Mutating a minibinder against a C40 family peptidase

The target, a C40 family peptidase/lipoprotein from Pasteurellaceae (possibly one domain of it): MQNTMIKFLSHLGKMVSFCLIFSLLTLYSHNAMASLSTKAATPSQLAKSNKSSHINASQKVLNVYRQWAGTRYRLGGTSKAGIDCSAFVKTTMSAAFNVHLPRSTAEQRYSGRAIAKSELRPGDLVFFRKNHHVGVYVGGGKFVHAGSSTGVTIASLSDRYWAKTYTQSRRVL

The starting binder, 72 residues long: MSEPAYTFEQAYYFLEEAFFLKIGEIDDETERRMREFARRWVGIRDPEEFERRADRFVAELIREYRERKARQ

Co-folded model of the target and the binder:
Amino acid sequence: MQNTMIKFLSHLGKMVSFCLIFSLLTLYSHNAMASLSTKAATPSQLAKSNKSSHINASQKVLNVYRQWAGTRYRLGGTSKAGIDCSAFVKTTMSAAFNVHLPRSTAEQRYSGRAIAKSELRPGDLVFFRKNHHVGVYVGGGKFVHAGSSTGVTIASLSDRYWAKTYTQSRRVL
Amino acid sequence: MSEPAYTFEQAYYFLEEAFFLKIGEIDDETERRMREFARRWVGIRDPEEFERRADRFVAELIREYRERKARQ
């Protein structure tokens, strides 16, 4: 009597049918996932969005800079009568982005996450002089800071002095 | 507040920055002299007095550097 063979063939048929249905569901799900993926921003759209957001961040920092430009450097200073590097960075990040940094350069050097110089975006912090000096990157290789002898000004990372004394960069946004 | 206007590092960086912005480089003699000045005057409490002394000193360093280079 071949009842065992019939039950085996029935189970095999169910397994083959399940595999075919599962394959069709997998293919269908794959197409649905691909369709959902086409609603996501393309690499070109992400690049345009990132460029626009960098321009906006740069303008926010430069708007604060324009209010402070030429303010003299004063160690421990926090006002238009005189400001130090970390106070200027703290003021700028609060006004531009509502980000609240520690008061001192010694504390700011640990804020956010470390990033490579090649990854800099407007609003990133740039450190110099073995972490004794700090500024805010604005794009195009430029940063704003309260310079020790210049006061609040724009400077370039490609300037030999700033390139020589560059220490690290931090992202706090 | 009665604290000194500058730490040694801040005093040195004032001189280094001011000199470099005018000359574009710093030789060993200039660096040595800037460190001596910073050590000597780090205790100044009046920031305007420090700046006056530092400005005069940087102007002297610039003249001396240019004279050394003209003889080379």
């Amino acid at each position: 009597m071949q009842n065992t063979m019939i039950k085996f063939l029935s189970h095999l048929g169910k397994m083959v049918s399940f595999c075919l249905i599962f394959s069709l569901l997998t293919l269908y799900s794959h197409n649905a996932m691909a369709s959902l993926s086409t609603k996501a921003a393309t690499p070109s759209q992400l690049a345009k969005s990132n460029k626009s957001s960098h321009i906006n961040a740069s303008q926010k920092v430069l708007n604060v800079y324009r209010q402070w430009a030429g303010t003299r450097y004063r160690l421990g200073g926090t006002s238009k009568a005189g400001i130090d590097c970390s106070a200027f960075v703290k003021t700028t990040m609060s006004a531009a982005f509502n980000v609240h940094l520690p008061r001192s350069t010694a504390e700011q050097r640990y804020s956010g996450r470390a990033i490579a110089k090649s990854e800099l975006r407007p609003g990133d912090l740039v450190f110099f002089r073995k972490n004794h000096h700090v500024g805010v990157y604005v794009g195009g290789g430029k940063f704003v800071h309260a310079g020790s002898s210049t006061g609040v000004t724009i400077a370039s990372l490609s300037d030999r002095y700033w390139a020589k004394t560059y220490t690290q960069s931090r992202r706090v946004l | 507040m009665s604290e000194p206007a500058y730490t040694f590092e801040q005093a040195y960086y004032f001189l280094e920055e001011a000199f470099f912005l005018k000359i574009g480089e710093i030789d060993d003699e200039t660096e040595r002299r800037m460190r001596e000045f910073a050590r000597r005057w780090v205790g100044i409490r009046d920031p305007e007095e420090f700046e006056r002394r530092a400005d005069r000193f940087v102007a002297e360093l610039i003249r001396e550097y240019r004279e050394r280079k003209a003889r080379q």

The site consists mostly of target loops. One carries Arg72, Arg74 and Leu75; another carries Arg129, near His132 on a strand; a third runs from Gly147 to Thr150. A helical stretch adds Arg160, Tyr161, Trp162 and Lys164. The binder lays its first helix across this surface, while its third helix meets the target's Arg72 and Arg74.

All structures here are computed, so every effect on binding is a prediction rather than a measurement. Each trial mutates the incumbent, the best design so far, and is judged against it. Mutated residues belong to the binder, and the partners they contact belong to the target.

Trial 1. We put leucine in place of Glu17, on the first helix. The glutamate forms a salt bridge with Arg129, packs against Gly147, Ser148, Ser149 and Trp162, and hydrogen-bonds to Ser149 and the backbone from Ser148 to Thr150. The mutation is predicted to impair binding severely. No reliable complex emerges, plausibly because a hydrocarbon side chain satisfies none of those polar partners.

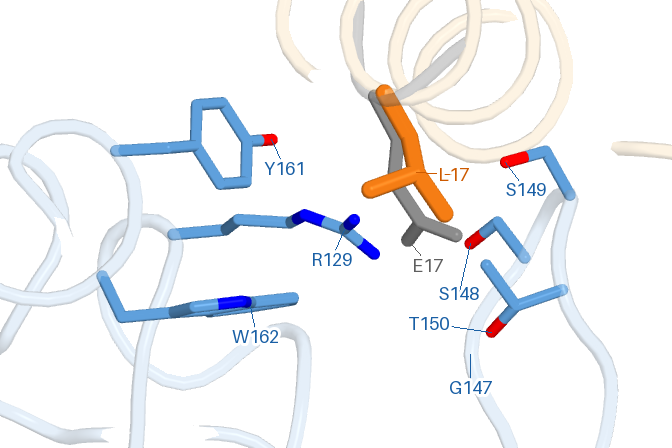
Leucine in place of Glu17, overlaid on the earlier pose near Arg129, Ser148 and Ser149, with the old side chain gray, the new one orange and target residues blue. Only one of the repeated predictions is pictured each time, with dashes for its possible hydrogen bonds; only those that persist from model to model count as bonds in the text.

Trial 2. Lysine goes in place of Glu17, removing the same polar network, and glycine in place of Ala18, which only grazes Ser149. Here the pair lowers predicted binding sharply, and the binder's placement becomes uncertain. Lysine would bring a positive charge toward Arg129, and glycine may loosen the helix; we cannot separate the two effects.

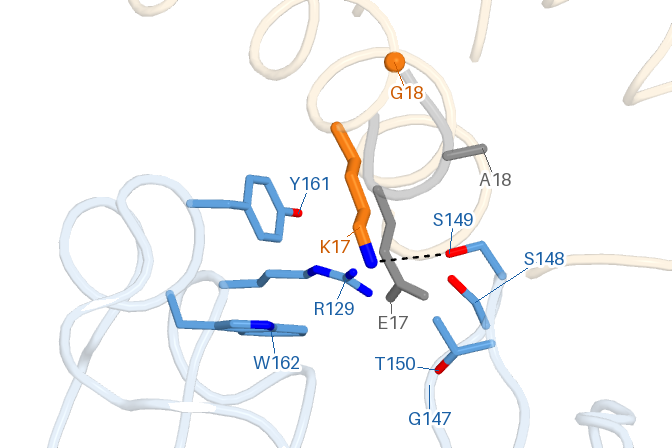
Lysine in place of Glu17 and glycine in place of Ala18, with the target's Arg129 and Gly147 to Thr150.

Trial 3. Next comes glutamine in place of Glu17, the partner of Arg129 and the serine loop. Relative to the incumbent, this makes the predicted interaction much weaker, again without a trustworthy pose. Glutamine has nearly the same shape and can still hydrogen-bond, so the negative charge itself appears to matter.

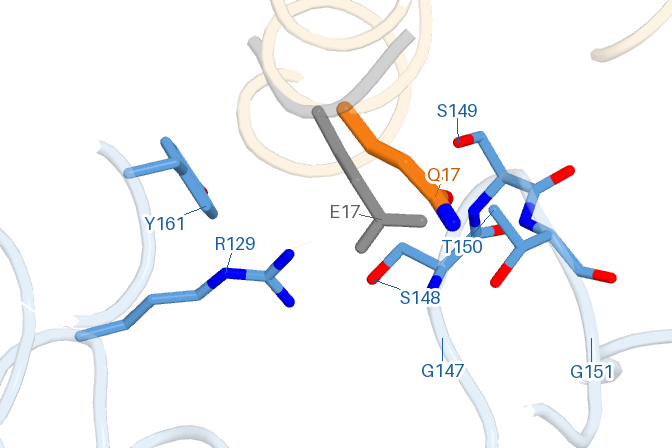
Glutamine in place of Glu17, overlaid on the earlier pose beside Arg129, Ser148 and Ser149.

Trial 4. We try isoleucine in place of Glu16, which packs against and hydrogen-bonds to Tyr161, and histidine in place of Phe20, which rests on Arg160 and Tyr161. Together they are expected to impair binding greatly. The model finds no dependable arrangement. Both mutations alter the binder's hold on Tyr161, and either could be responsible.

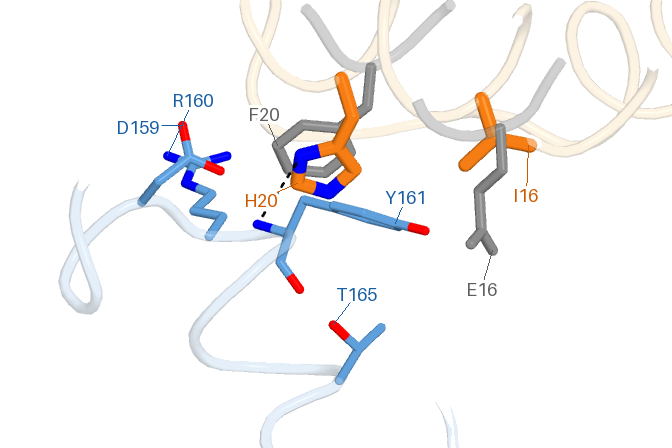
Histidine in place of Phe20 and isoleucine in place of Glu16, near Arg160 and Tyr161.

Trial 5. Proline goes in place of Gln10, which lies against Leu75, and tyrosine in place of both Ala18, at the edge of Ser149, and Phe20, on Arg160 and Tyr161. Here the mutations keep predicted binding about steady, and the incumbent stays. Pro10 has no consistent target contact, Tyr18 packs on Ser149, and Tyr20 keeps both partners. A loss and a gain may be cancelling.

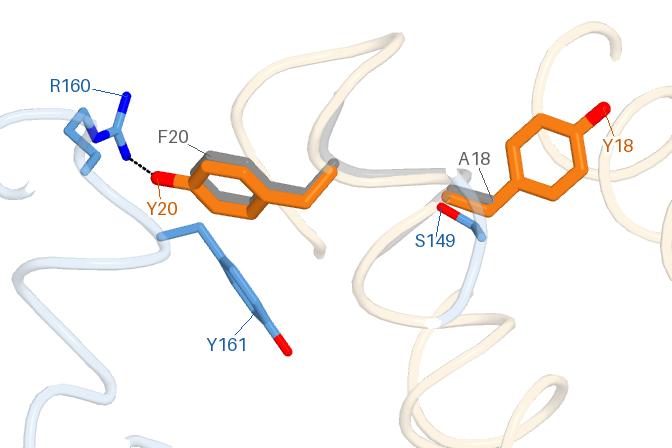
Tyrosine in place of Phe20 and Ala18, with the old binder overlaid on the new pose near Ser149, Arg160 and Tyr161.

Trial 6. We put glutamine in place of Tyr13, whose ring lies against Arg129 and His132, and glycine in place of Glu51, which forms salt bridges from the third helix to Arg72 and Arg74. Compared with the incumbent, the modelled interaction is weaker, and its geometry is unresolved. Losing the ring, the salt bridges or both could account for this.

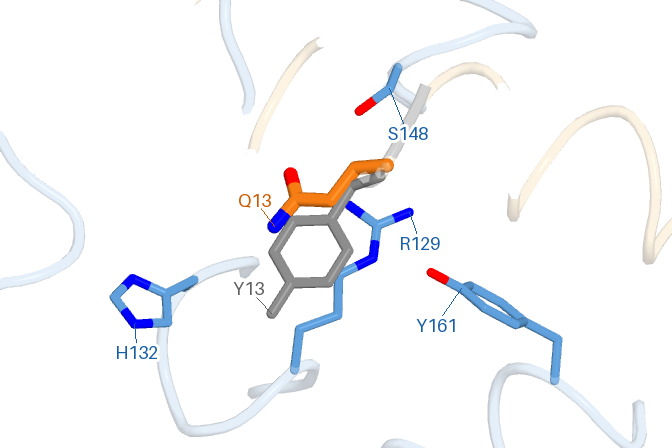
Glutamine in place of Tyr13, near Arg129 and His132.

Trial 7. Valine goes in place of Glu16, the hydrogen-bond partner of Tyr161. This is predicted to impair binding heavily, and no credible pose remains. Valine cannot make the hydrogen bond, and its branched side chain suits a helix poorly. The result suggests that the mutation at position 16 could have sufficed in trial 4.

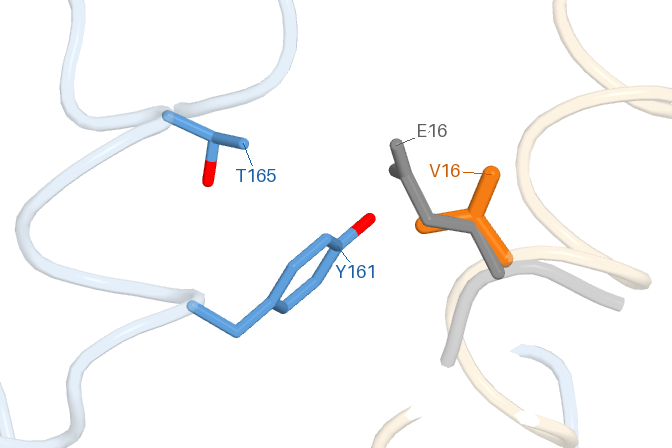
Valine in place of Glu16, beside Tyr161 and Thr165.

Trial 8. We combine tyrosine in place of Phe20, which packs on Arg160 and Tyr161, with alanine in place of Pro47, which meets Arg74 from the third helix. Here the pair raises predicted binding, and both mutations enter the incumbent. Tyr20 additionally reaches Lys164, Ala47 keeps Arg74, and the binder's Pro4 now rests on Leu75. The broader contact may help, but neither mutation can be credited alone.

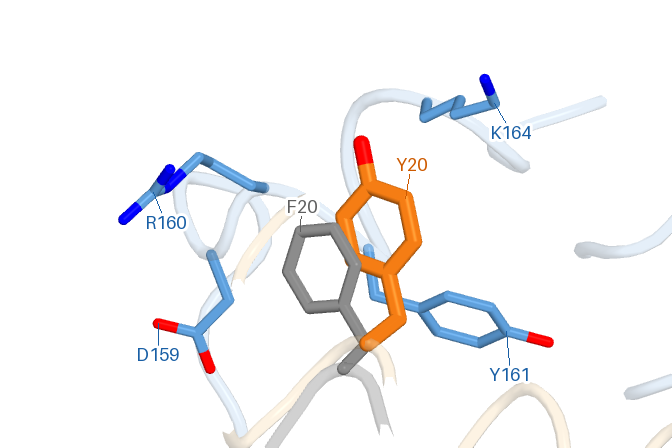
Tyrosine in place of Phe20, with Arg160, Tyr161 and Lys164.

Trial 9. Leucine goes in place of Tyr13, which packs against Arg129 and His132. Relative to the incumbent, the computed interaction is far weaker, with no convincing docked structure. Hydrophobic bulk alone seems insufficient: a flat aromatic ring can lie against arginine and histidine in a way leucine cannot.

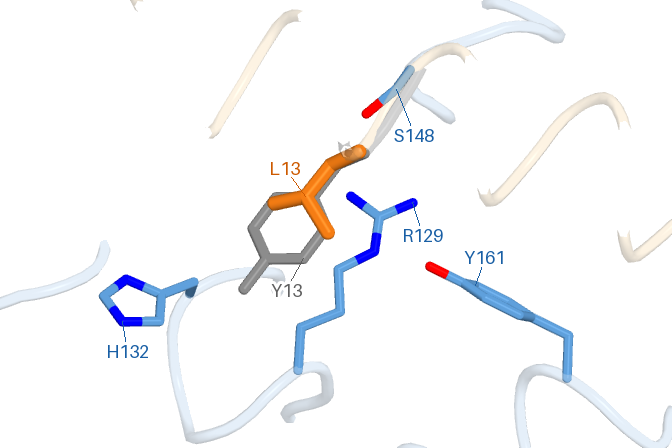
Leucine in place of Tyr13, near Arg129 and His132.

Trial 10. We put methionine in place of Glu16, which both packs on and hydrogen-bonds to Tyr161. The mutation is expected to impair binding drastically, and the pose is left undetermined. Methionine is long, unbranched and comfortable in helices, so branching cannot be the whole problem at this position. The missing carboxylate is the likelier common cause.

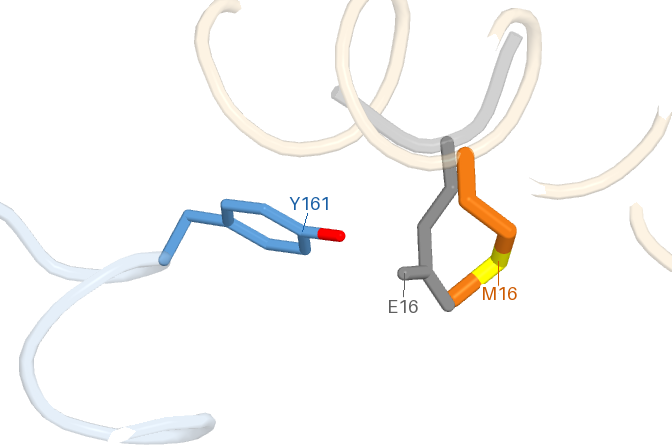
Methionine in place of Glu16, beside Tyr161.

Trial 11. Leucine goes in place of Ala47, which sits against Arg74. Here the mutation lowers predicted binding. Leu47 keeps Arg74 and also reaches Leu75, so the contacts do not explain the decline. Perhaps the larger side chain disturbs how the third helix sits on this loop.

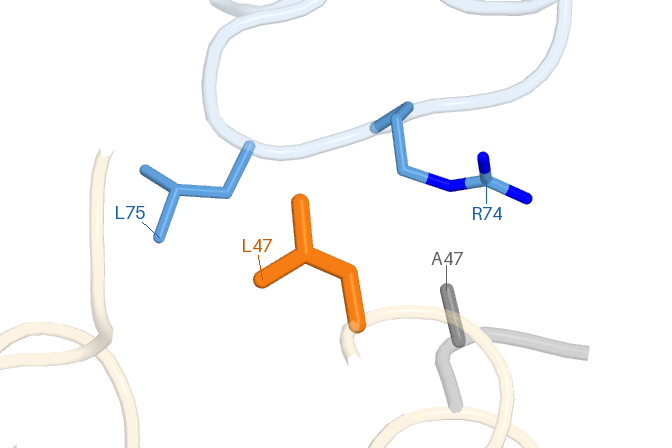
Leucine in place of Ala47, with Arg74 and Leu75.

Trial 12. We try glutamate in place of Ala5, lysine in place of Tyr13, and glutamine in place of Glu48. Ala5, in a loop, brushes Leu75; Tyr13 lies on Arg129 and His132; Glu48, on the third helix, brushes Arg74. Against the incumbent, the trio makes the predicted interaction weaker. Positions 5 and 48 stay marginal. Lys13 packs on Arg129 and hydrogen-bonds to His133 and the His132 backbone, while the binder's Glu17 stops packing on Ser149. The new bonds may not repay the loss of the ring.

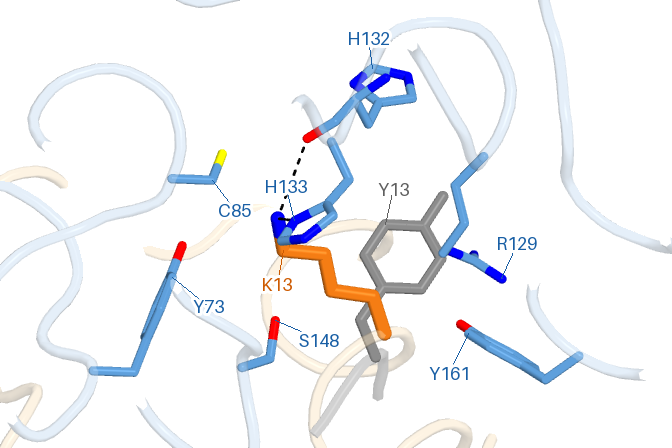
Lysine in place of Tyr13, with Arg129, His132 and His133.

Trial 13. Asparagine goes in place of Gln10, which packs on Leu75 from the first helix. This is predicted to improve binding greatly, and the variant becomes the incumbent. Asn10 touches the same leucine, so contacts alone leave the gain unexplained. An amide shorter by one carbon may simply fit this spot more closely.

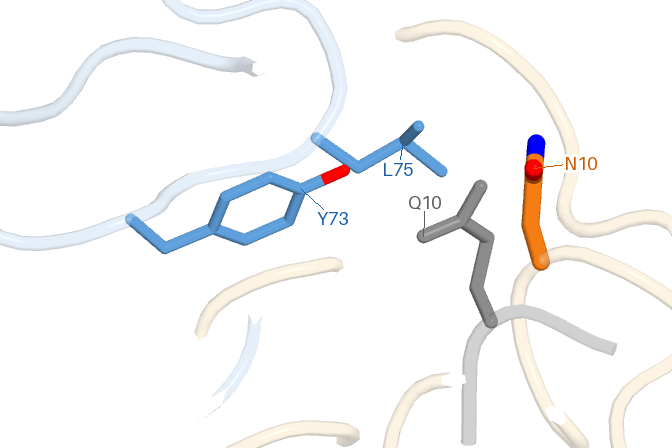
Asparagine in place of Gln10, near Tyr73 and Leu75.

Trial 14. We put serine in place of Tyr13, aspartate in place of Tyr20, and glutamate in place of Ala47. The old residues pack, respectively, on Arg129 and His132, on Arg160 and Tyr161, and on Arg74. Here the combination lowers predicted binding steeply. Ser13 keeps only Arg129, and Asp20 loses Arg160 but pairs with Lys164. Glu47 forms a salt bridge to Arg74 and a hydrogen bond to the Leu75 backbone, while the binder's Glu51 loses Arg74 and its Pro4 loses Gly76. New charge pairs apparently cannot offset two missing rings and these lost contacts.

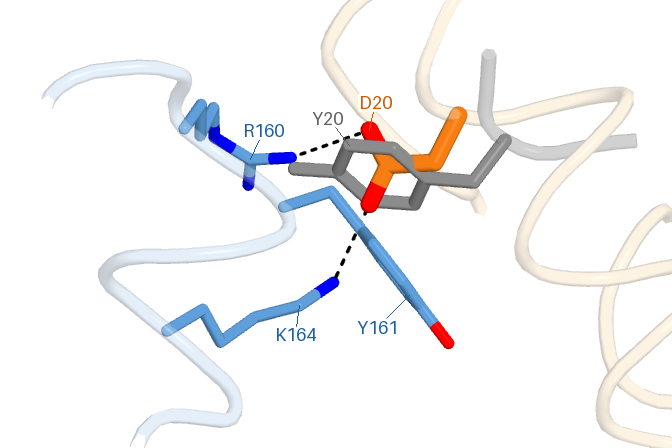
Aspartate in place of Tyr20, with Arg160, Tyr161 and Lys164.

Trial 15. Alanine goes in place of Phe14, which packs on Tyr73 and Ser148; phenylalanine in place of Tyr20, on Arg160 and Tyr161; and arginine in place of Ile44, a loop residue with no regular target contact. Relative to the incumbent, they make the predicted interaction stronger, and all three are carried forward. Ala14 just grazes Ser148, Phe20 packs on Arg160, Tyr161 and Lys164, and Arg44 makes no lasting contact. The source of the gain is unclear, but the ring at 14 and the hydroxyl at 20 both seem dispensable.

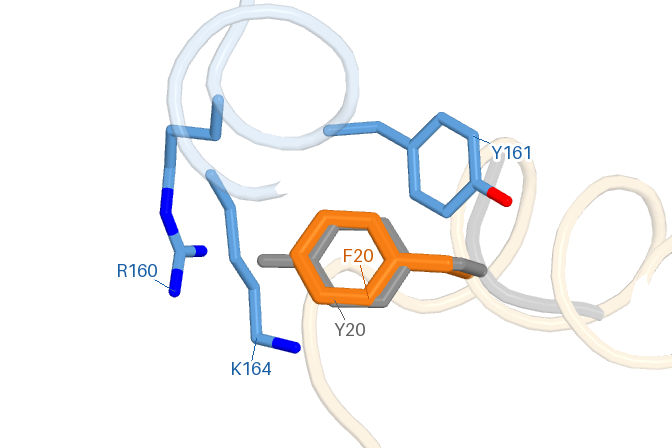
Phenylalanine in place of Tyr20, with Arg160, Tyr161 and Lys164.

Trial 16. We put glutamate in place of Tyr6, which packs on Leu75 from the loop before the first helix. The mutation is expected to impair binding badly. Glu6 hardly reaches Leu75, and farther along the binder, Leu21 loses Tyr161. A carboxylate is likely a poor cover for leucine, and the distant loss hints that the helix shifts.

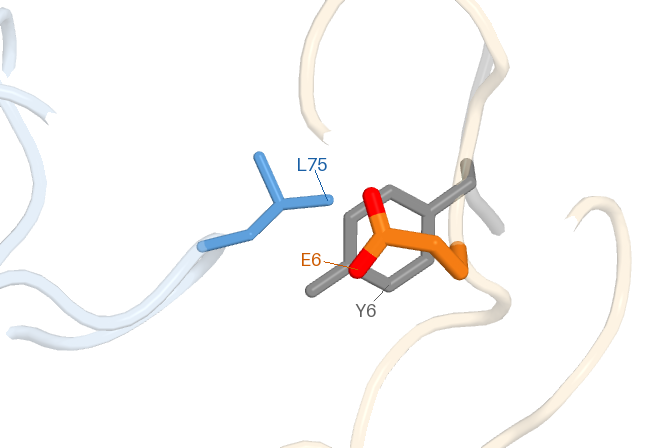
Glutamate in place of Tyr6, beside Leu75.

Trial 17. Valine goes in place of Tyr6, on Leu75; leucine in place of Ala18, which skims Ser149; and alanine in place of Phe20, on Arg160, Tyr161 and Lys164. Here the mutations lower predicted binding greatly, and no reliable pose is found. Removing rings at both ends of the first helix is a plausible cause, though Leu18 may contribute.

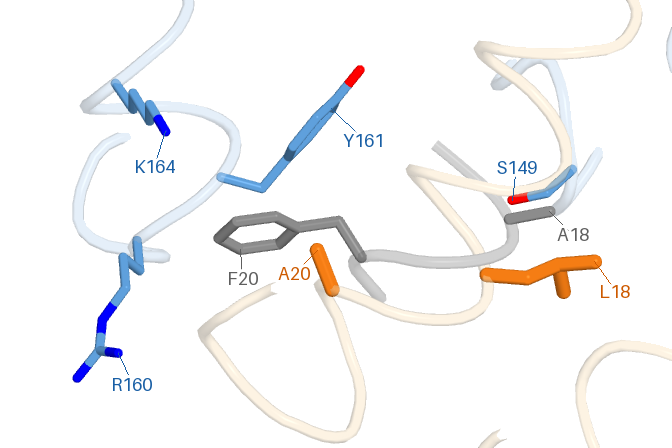
Alanine in place of Phe20 and leucine in place of Ala18, near Ser149, Arg160, Tyr161 and Lys164.

Trial 18. We try glutamine in place of Tyr13, on Arg129 and His132; methionine in place of Phe20, on Arg160, Tyr161 and Lys164; and aspartate in place of Glu51, which pairs with Arg72 and Arg74. Relative to the incumbent, the predicted interaction is much weaker. Gln13 keeps Arg129 and hydrogen-bonds to Ser148 but loses His132. Met20 retains only Tyr161, which the binder's Leu21 no longer touches. Asp51 preserves both salt bridges without packing on Arg74. Reduced packing at all three positions may be the cause.

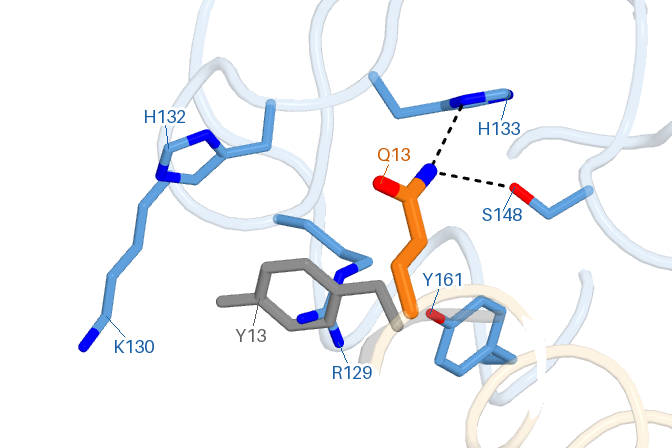
Glutamine in place of Tyr13, with Arg129, His132 and Ser148.

The best design overall comes from trial 15. It differs from the start by Asn10, Ala14, Arg44 and Ala47, with position 20 back to phenylalanine. It is predicted to bind far better than the starting binder, through a confidently modelled interface.

Its sequence: MSEPAYTFENAYYALEEAFFLKIGEIDDETERRMREFARRWVGRRDAEEFERRADRFVAELIREYRERKARQ

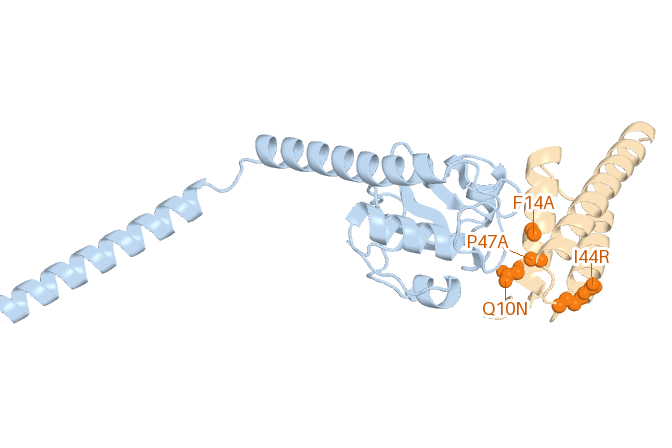
The final complex, with the target pale blue, the binder pale orange and the side chains that differ from the start as orange spheres.

For this target, the predictions favor a first helix that combines carboxylates with aromatic rings. The binder's Glu17 should meet the target's Arg129 and serine loop, and its Glu16 should hydrogen-bond to the target's Tyr161. Tyr13 belongs against the target's Arg129 and His132. Position 20 suits phenylalanine or tyrosine over the target's Arg160, Tyr161 and Lys164, though every other residue there was tried alongside further mutations.

Around the target's Leu75, the predictions favor tyrosine at binder position 6 and asparagine at 10. On the third helix, they prefer alanine to leucine at 47. Glu51 is worth keeping opposite the target's Arg72 and Arg74, although it was never mutated alone.

The models argue against removing the charge at 16 or 17, giving up the rings at 6, 13 or 20, and adding bulk at 47. Although the site is rich in positive charge, extra acidic residues at the expense of aromatic packing are not predicted to help.